Mutating a nanobody against a putative restriction endonuclease domain

The surface covered by this nanobody spanned two short helices, neighbouring strands and several loops of a putative restriction endonuclease domain-containing protein from Anaerolineae. It mixed small and hydrophobic side chains with acidic and basic ones. All structures and binding outcomes described here came from computer prediction, not from measurement.

Target sequence: MTVEELAKLPPDQSRGELIRGEFSSMSPAGHSHGSIASNILLFVATFVRDHKLGKTYAAETGFILARDPDTVRAPDAAFVRTERLANQPATGFFEGAPDLAVEVISPSETVDEVESKVIDYLEAGTALVWLIYPRTQTVTIYRSLTDIEILTIEGTLDGGKLLPGFSVSLQEIFE

Starting nanobody: EVQLVESGGGVVQPGGSLRLSCVASRIIIRLNAIAWYRQTPGNQRDWLATINARLYPTYADSVKGRFTVSRDNAKNTVYLQMNSLRPEDTALYYCRDDNGDYWGQGTLVTVSS

Folding the sequences together gives this model.
Amino acid sequence: MTVEELAKLPPDQSRGELIRGEFSSMSPAGHSHGSIASNILLFVATFVRDHKLGKTYAAETGFILARDPDTVRAPDAAFVRTERLANQPATGFFEGAPDLAVEVISPSETVDEVESKVIDYLEAGTALVWLIYPRTQTVTIYRSLTDIEILTIEGTLDGGKLLPGFSVSLQEIFE
Amino acid sequence: EVQLVESGGGVVQPGGSLRLSCVASRIIIRLNAIAWYRQTPGNQRDWLATINARLYPTYADSVKGRFTVSRDNAKNTVYLQMNSLRPEDTALYYCRDDNGDYWGQGTLVTVSS
């Protein structure tokens, strides 16, 4: 299935992701997942707007990561730097990877599914992937497949070079 | 460690074409997105184009339709084909590993008669 074929489907059959040409439907998130995603987006969006760094995106925003076969991922939150916002279509999915992808991990997701998301983002050029684990109250930060950091509830999530000066405690994220 | 080396810069007349090359570590070019930037004196580096590990290219508005990014994994090389060059394209051109924030040393492009 291509992005173009997905766009021709009825709206009630087209909510989901493409993973190497295979459609994966999305279900509504649980309220706890939604609350955490909202917290993260609030902190990132406020910082990005205040510092004019680019644009943030809420859940269910599609990002085209590859073609032939097509991959479209819909992270729970995302950020794209200002200089990469040009040349986007008026409607449809964002063409290209986000610079930051945030995934709030549900208990139903397998290790293989989570790893697949991380690889898809990193291979597409995403600079930071944040995996938020509500069950354990941890955050895993991928800067590359070989540069990984795990934070626990006592830790602070740092924006690094991508979001210079961004900092939020995990306690605030999981509140 | 990542090493990136640009080449192919030079002097060309307006309307002309150049092809830049960025040679990178074999592992890096297979796993990472590689981007092209340019810089004029006194200014920040401007993003131009990216080609990701899955061969999907994206472009800045300023160069779409004139520049084409591509990669040849067998040669560990990313290319920037620049057509219809203008005097405002005169700059130092860099390739960058977008995932790891590594830069090449740059190659100079001059567009003048």
């Amino acid at each position: 299935m291509t992005v173009e074929e997905l766009a021709k489907l009825p709206p009630d059959q087209s909510r989901g992701e493409l993973i190497r040409g295979e459609f994966s439907s999305m279900s509504p998130a649980g309220h706890s997942h939604g609350s955490i995603a909202s917290n993260i987006l609030l902190f990132v969006a406020t910082f990005v707007r205040d510092h004019k760094l680019g644009k943030t995106y809420a859940a269910e925003t599609g990002f085209i990561l590859a073609r032939d076969p097509d991959t479209v991922r819909a992270p729970d939150a995302a950020f794209v730097r200002t200089e990469r916002l040009a040349n986007q279509p008026a409607t449809g999915f964002f063409e290209g990877a986000p610079d930051l992808a945030v995934e709030v991990i549900s208990p139903s997701e397998t290790v293989d599914e989570v790893e697949s998301k991380v690889i898809d983002y990193l291979e597409a050029g995403t600079a930071l992937v944040w995996l938020i684990y509500p069950r354990t109250q941890t955050v895993t930060i991928y800067r590359s497949l070989t540069d990984i950091e795990i934070l626990t509830i006592e830790g602070t999530l740092d924006g690094g070079k991508l979001l210079p000066g961004f900092s939020v405690s995990l306690q605030e994220i999981f509140e | 460690e990542v090493q990136l080396v640009e080449s192919g810069g030079g002097v060309v007349q307006p309307g002309g074409s150049l092809r830049l090359s960025c040679v990178a570590s074999r592992i890096i070019i297979r796993l990472n997105a590689i981007a092209w930037y340019r810089q004029t004196p006194g200014n920040q580096r401007d993003w131009l184009a990216t080609i990701n590990a899955r061969l999907y290219p994206t472009y800045a508005d300023s160069v779409k339709g004139r520049f084409t990014v591509s990669r040849d994994n067998a040669k560990n090389t990313v290319y920037l084909q620049m057509n219809s060059l203008r005097p405002e394209d005169t700059a130092l051109y860099y390739c960058r590993d977008d995932n790891g924030d590594y830069w090449g040393q740059g190659t100079l492009v001059t567009v003048s008669s």

Residues are numbered sequentially along each chain, not by an antibody scheme. Mutations always refer to the nanobody, whose binding loops are CDR1, CDR2 and CDR3. Each variant was built on and compared with the current lead, initially the starting design.

The first variant was p.Leu31Val + p.Asn52Asp + p.Tyr56His. Leu31 in CDR1 grazed the target's Leu122 and Glu123. In CDR2, Asn52 hydrogen bonded to the target's Leu65 backbone and touched Ala124, while Tyr56 lay against its Ile64 to Arg67 stretch. The modelled interaction got much weaker, leaving no reliable binding arrangement. Aspartate lacks asparagine's side-chain hydrogen bond donor and histidine is smaller than tyrosine, so either could have contributed.

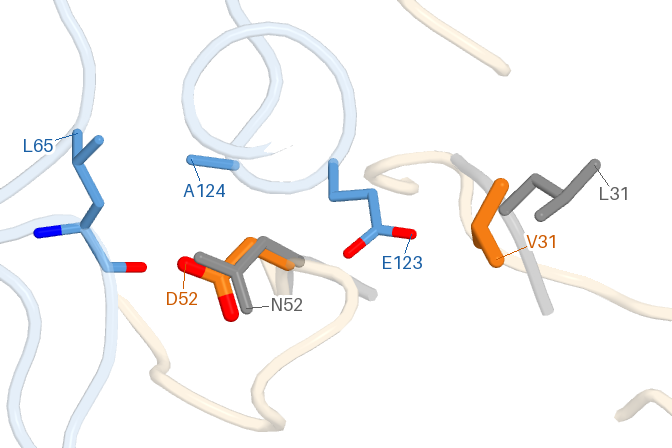
The mutations p.Leu31Val + p.Asn52Asp overlaid on the lead's pose near target Leu65, Glu123 and Ala124, with old side chains gray, new ones orange and target residues blue. The close-ups each come from a single predicted structure, whose polar contacts are dashed; the description keeps to bonds found in a majority of the models.

In CDR3, p.Arg96Tyr replaced an arginine that sat near another positive charge, the target's Arg81. The result was a large predicted loss and an uncertain placement. Removing a repulsion might have been expected to help, so the contacts did not explain this.

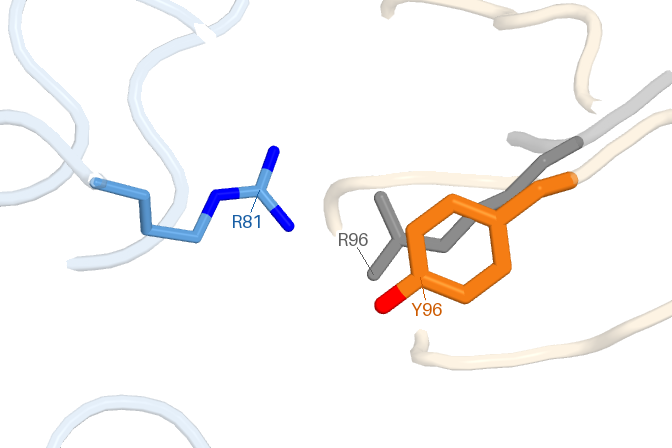
The p.Arg96Tyr site beside target Arg81.

The variant p.Tyr56Arg + p.Tyr59Trp changed two CDR2 tyrosines, the first resting on target Ile64 to Arg67 and the second just brushing Asn87. It scored far below the current lead and could not be docked with confidence. Arginine may have been unwelcome near the target's Arg67, though the bulky tryptophan was also a suspect.

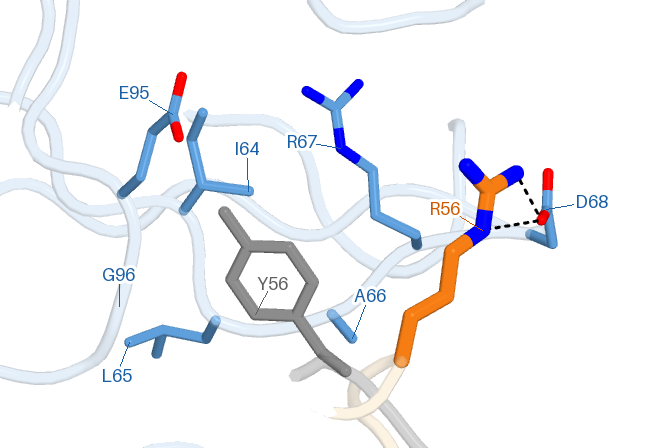
A view of p.Tyr56Arg with target Ile64 to Asp68, Glu95 and Gly96.

Two alanines changed in p.Ala33Gly + p.Ala53Val. Ala33 in CDR1 lightly touched target Ala124 and Gly125, while Ala53 in CDR2 sat against Glu123, joined to it by a hydrogen bond between backbones. This variant ranked much worse, with no dependable pose. A branched valine could have crowded that close approach, or glycine could have loosened CDR1.

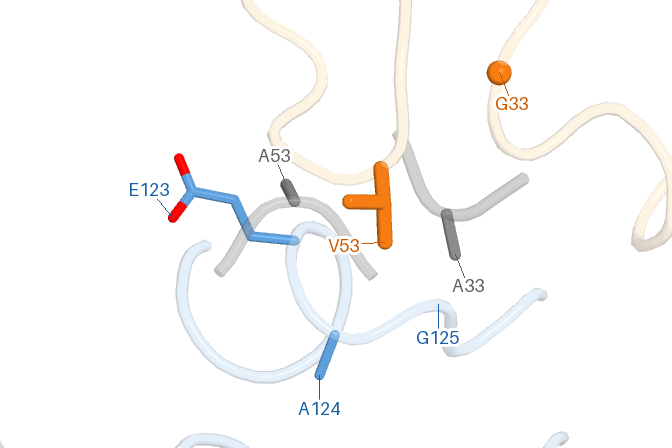
The p.Ala33Gly + p.Ala53Val sites alongside target Glu123, Ala124 and Gly125.

With p.Asn52Trp + p.Thr58Ser, CDR2 gave up the asparagine bonded to the target's Leu65 backbone and a threonine at the edge of Glu95 and Gly96. The predicted loss was large, and the binding position became unclear. Tryptophan was plausibly too big for the space between target Leu65 and Ala124, although it was not tested alone.

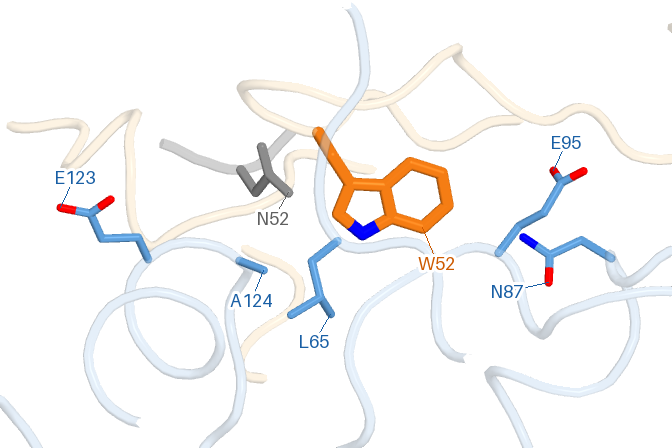
Target Leu65, Asn87, Glu95, Glu123 and Ala124 around p.Asn52Trp.

Next, p.Tyr56Arg by itself removed the ring lying along target Ile64 to Arg67. The modelled interaction became far weaker, without a convincing complex. This mutation was therefore enough to do the damage without p.Tyr59Trp, probably because it put a flexible, positive side chain on a partly hydrophobic patch that already held an arginine.

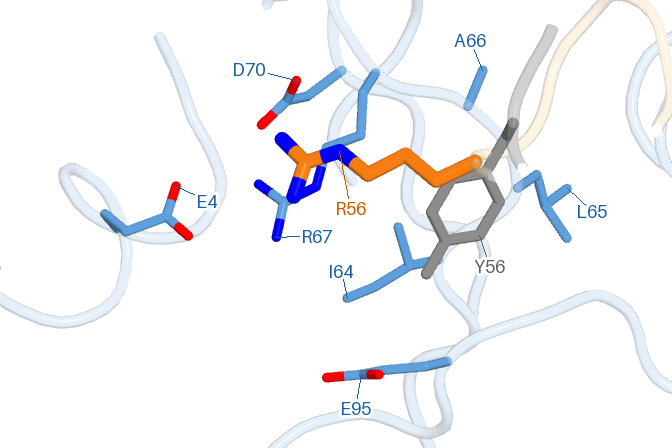
The single mutation p.Tyr56Arg overlaid on the lead's pose near target Ile64 to Arg67 and Glu95.

The variant p.Ile28Thr + p.Leu55Gly + p.Gly100Leu altered one residue in each CDR, none in consistent contact with the target. It ranked about level with the current lead, which was retained. Leu100 just reached the target's Lys161. In the framework, Tyr37 gained contact with target Arg84 and Trp47 a backbone hydrogen bond to Asn87, while the nanobody's Arg96 came near the like-charged Arg84. Meanwhile, Asn52 lost its bond to target Leu65, and Arg54 lost its contact with Ala66 and its salt bridge to Asp120. These shifts may have cancelled out.

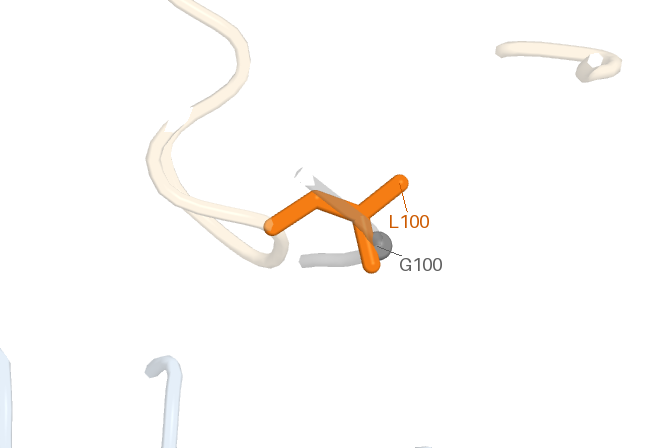
The p.Gly100Leu site, with no target residue close enough to be drawn.

In p.Tyr56Phe + p.Tyr59Gln, the tyrosine on target Ile64 to Arg67 lost its hydroxyl, and the one skimming Asn87 lost its ring. The variant scored below the current lead, and its pose was uncertain. Phenylalanine should have preserved much of the packing, so the missing polar group or the change at 59 may have been responsible.

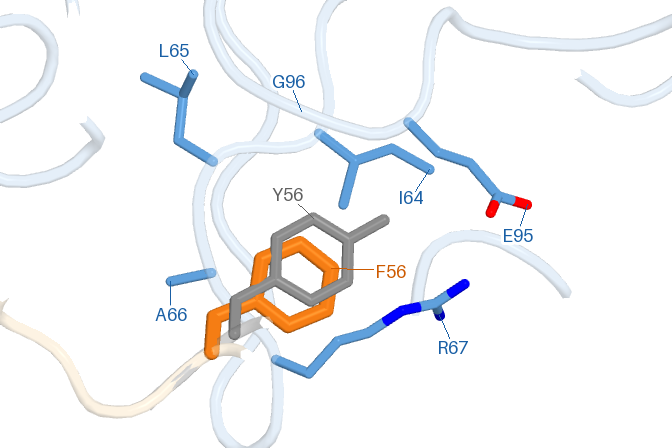
A view of p.Tyr56Phe against target Ile64 to Arg67, Glu95 and Gly96.

The pair p.Tyr56Trp + p.Asp101Glu enlarged the ring on target Ile64 to Arg67 and lengthened a CDR3 acid that only grazed Lys161. The modelled interaction got stronger, and this variant became the current lead. Trp56 kept the tyrosine's contacts and added target Glu95. Glu101 settled against target Ala127, Lys161 and Leu162, and the neighbouring Gly100 formed a backbone hydrogen bond to Lys161. Extra reach probably helped, but the credit could not be divided between the two mutations.

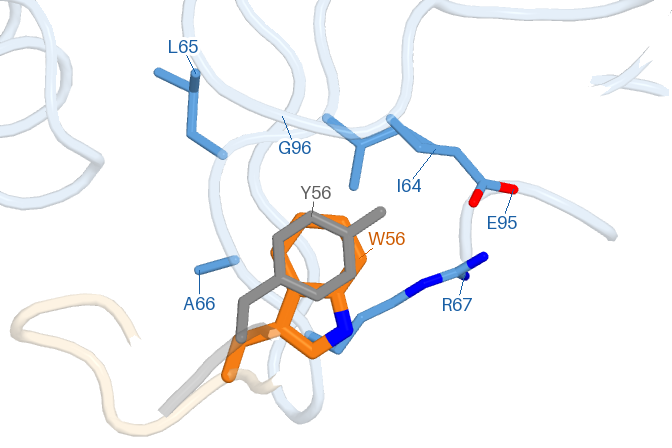
Target Ile64 to Arg67, Glu95 and Gly96 surrounding p.Tyr56Trp.

On that background, p.Trp56Val + p.Asp98His replaced the ring covering target Ile64 to Arg67 and Glu95, along with a CDR3 aspartate that formed a salt bridge with Arg81. A large predicted loss followed, with no trustworthy pose. Valine covers much less surface and histidine has no negative charge, so either change offered an explanation.

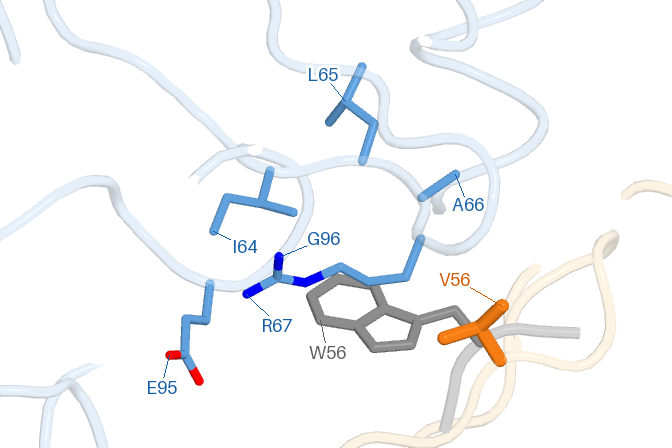
The mutation p.Trp56Val overlaid on the lead's pose by target Ile64 to Arg67 and Glu95.

The mutation p.Tyr102His affected a CDR3 residue in only marginal contact with target Lys161. It ranked far worse, and the nanobody could not be placed reliably. So faint a contact did not account for the drop; the tyrosine may have supported the loop's shape.

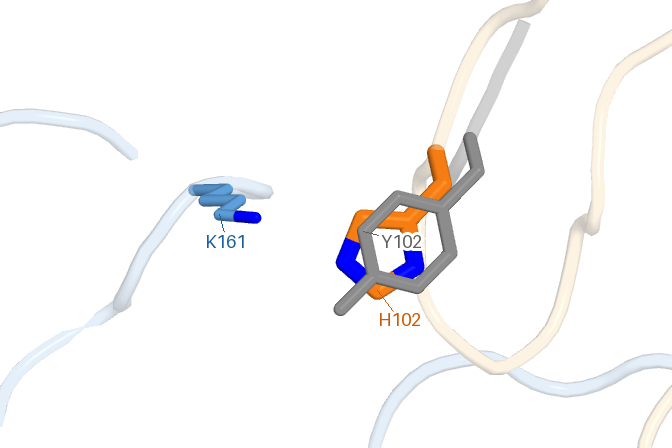
The p.Tyr102His site next to target Lys161.

Back in CDR2, p.Arg54Phe removed an arginine that formed salt bridges with target Asp120 and Glu123 and touched Ala66, while lying near the like-charged Arg20. The modelled interaction weakened sharply and lost its defined pose. Pairing with the acidic helix apparently mattered more than any repulsion from Arg20, and a neutral ring could not replace it.

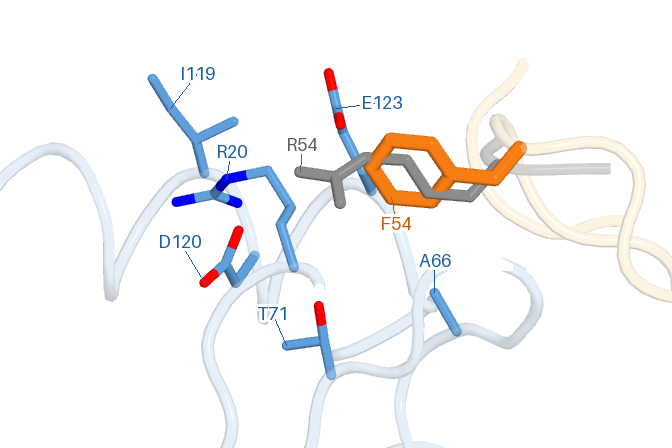
The mutation p.Arg54Phe overlaid on the lead's pose among target Arg20, Ala66, Asp120 and Glu123.

The CDR1 variant p.Leu31Phe + p.Ala33Leu enlarged two residues that skimmed the target, the first at Leu122 and Glu123 and the second at Ala124 and Gly125. It scored well below the current lead, with its placement unresolved. The added bulk may have held the nanobody away from the end of that helix, though which mutation mattered was unclear.

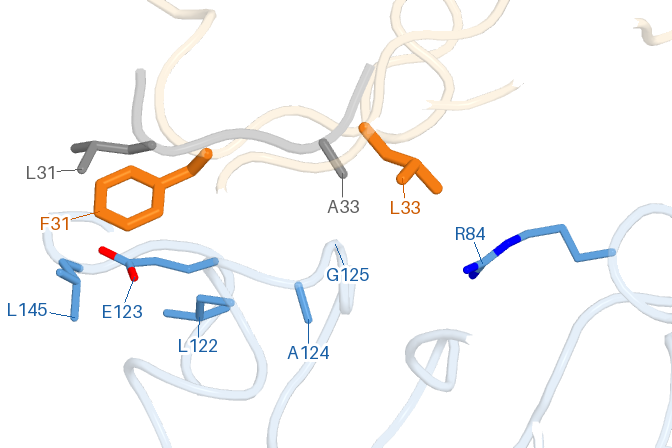
The p.Leu31Phe + p.Ala33Leu sites with target Arg84 and Leu122 to Gly125.

Both CDR3 charges near the target's Arg81 were involved in p.Arg96Leu + p.Asp98Glu: the like-charged arginine and the salt-bridging aspartate. The variant ranked much worse and gave no credible complex. Glutamate kept the negative charge but may have been too long. Since replacing Arg96 alone had already brought a predicted loss, that change might have been sufficient here too.

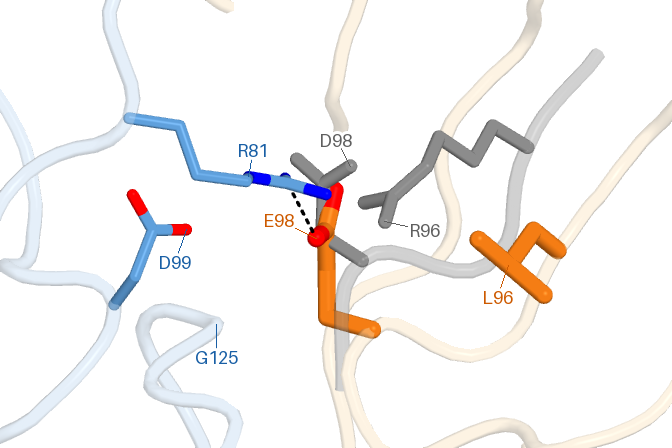
A view of p.Arg96Leu + p.Asp98Glu near target Arg81, Asp99 and Gly125.

The variant p.Ala53Ile + p.Glu101Arg changed the alanine held against target Glu123 and the glutamate resting on Ala127, Lys161 and Leu162. The predicted loss was large, and no clear pose emerged. Isoleucine could have obstructed the backbone hydrogen bond, while arginine would have brought positive charge toward the target's Lys161.

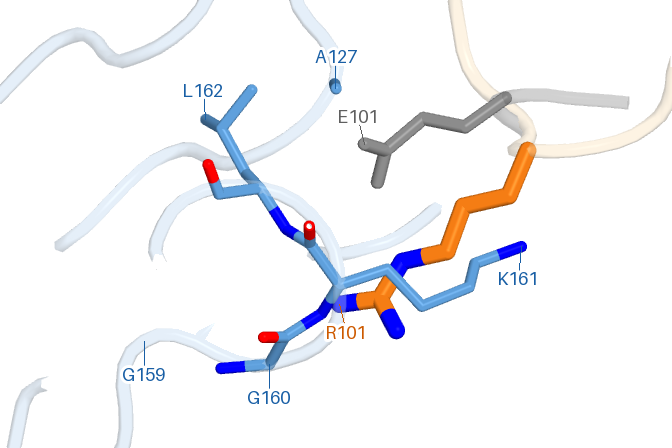
The mutation p.Glu101Arg overlaid on the lead's pose near target Ala127, Lys161 and Leu162.

The single mutation p.Leu31Tyr put an aromatic ring where leucine had brushed target Leu122 and Glu123. It scored above the current lead and took its place. Tyr31 touched the same residues just as lightly, so the contacts left the gain unexplained. Its tolerance of a ring here did suggest that Leu33 had been the likelier problem in the earlier CDR1 pair.

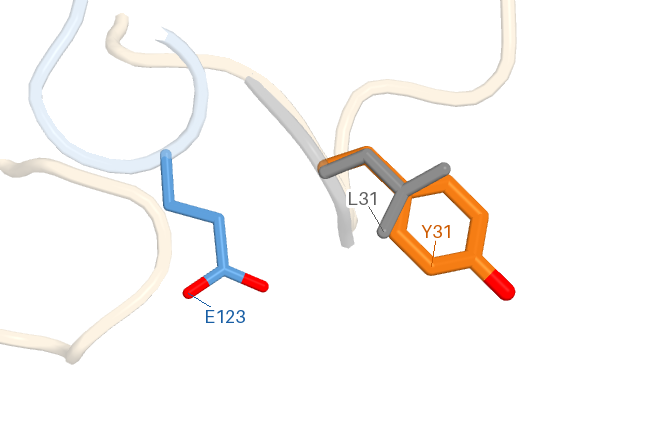
The p.Leu31Tyr site beside target Glu123.

In p.Ala53Gly + p.Tyr102Phe, the alanine against target Glu123 lost its methyl group, and the tyrosine grazing Lys161 lost its hydroxyl. The modelled interaction got much weaker, with the binding position in doubt. Glycine may have made CDR2 too flexible, or the hydroxyl may have helped organize CDR3.

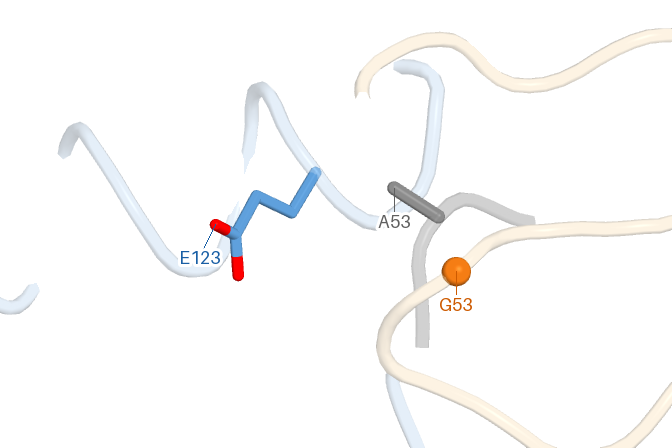
The mutation p.Ala53Gly overlaid on the lead's pose next to target Glu123.

The variant p.Trp56Tyr + p.Pro57Thr + p.Gly100Leu restored tyrosine where tryptophan covered target Ile64 to Arg67 and Glu95. It also replaced a CDR2 proline with no lasting target contact and the glycine whose backbone bonded to Lys161. It ranked better and became the current lead. Tyr56 held Ile64 to Arg67 but not Glu95, Thr57 made no regular contact, and Leu100 kept the backbone bond. With no new contact at these positions, the gain may have come from loop shape, and no single mutation could be credited.

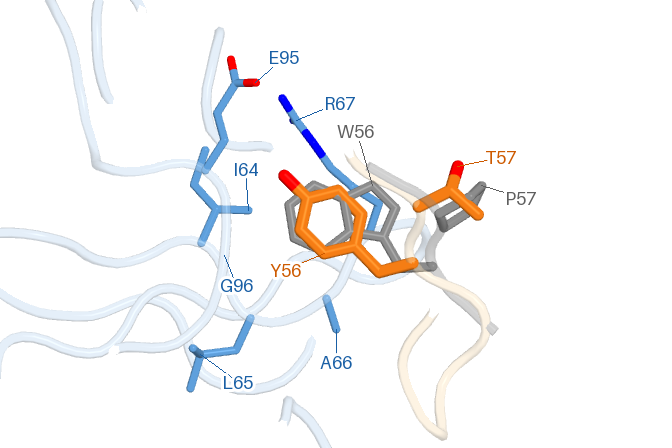
The p.Trp56Tyr + p.Pro57Thr sites with target Ile64 to Arg67, Glu95 and Gly96.

That variant was the best overall, ranking far above the start with a confidently predicted interface. It carried p.Leu31Tyr + p.Pro57Thr + p.Gly100Leu + p.Asp101Glu.

Final nanobody: EVQLVESGGGVVQPGGSLRLSCVASRIIIRYNAIAWYRQTPGNQRDWLATINARLYTTYADSVKGRFTVSRDNAKNTVYLQMNSLRPEDTALYYCRDDNLEYWGQGTLVTVSS

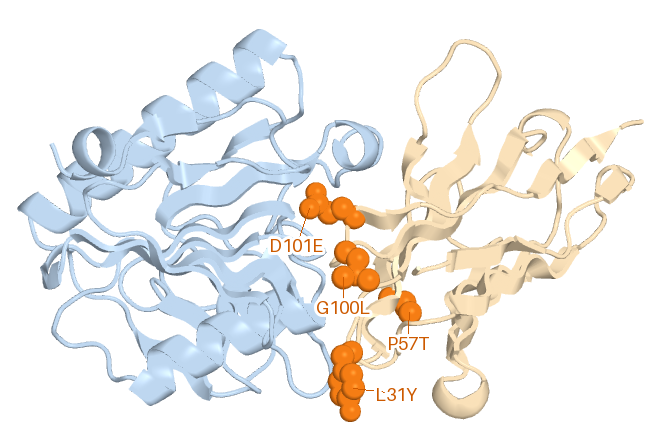
The whole final complex, with the target pale blue, the nanobody pale orange and side chains differing from the start as orange spheres.

Against this target, the predictions favored a CDR2 with tyrosine or tryptophan at 56 to cover Ile64 to Arg67, and arginine at 54 to pair with Asp120 and Glu123. The best design also kept Asn52 and a small Ala53 for hydrogen bonds to the target's backbone. In CDR3, it used Asp98 to meet target Arg81, Asn99 to bond to the backbone of Leu122 and Thr126, and a long acidic side chain, Glu101, to reach Lys161 and Leu162. Framework Tyr37 supplied another hydrogen bond to Arg81.

The predictions also favored tyrosine at 31 and keeping Arg96 and Tyr102, for reasons the contacts did not reveal. The clearest things to avoid, each a large predicted loss on its own, were arginine at 56, phenylalanine at 54, tyrosine at 96 and histidine at 102. Replacing Ala33, Asn52, Ala53 or Asp98 also looked risky, though those changes were only ever tested alongside others.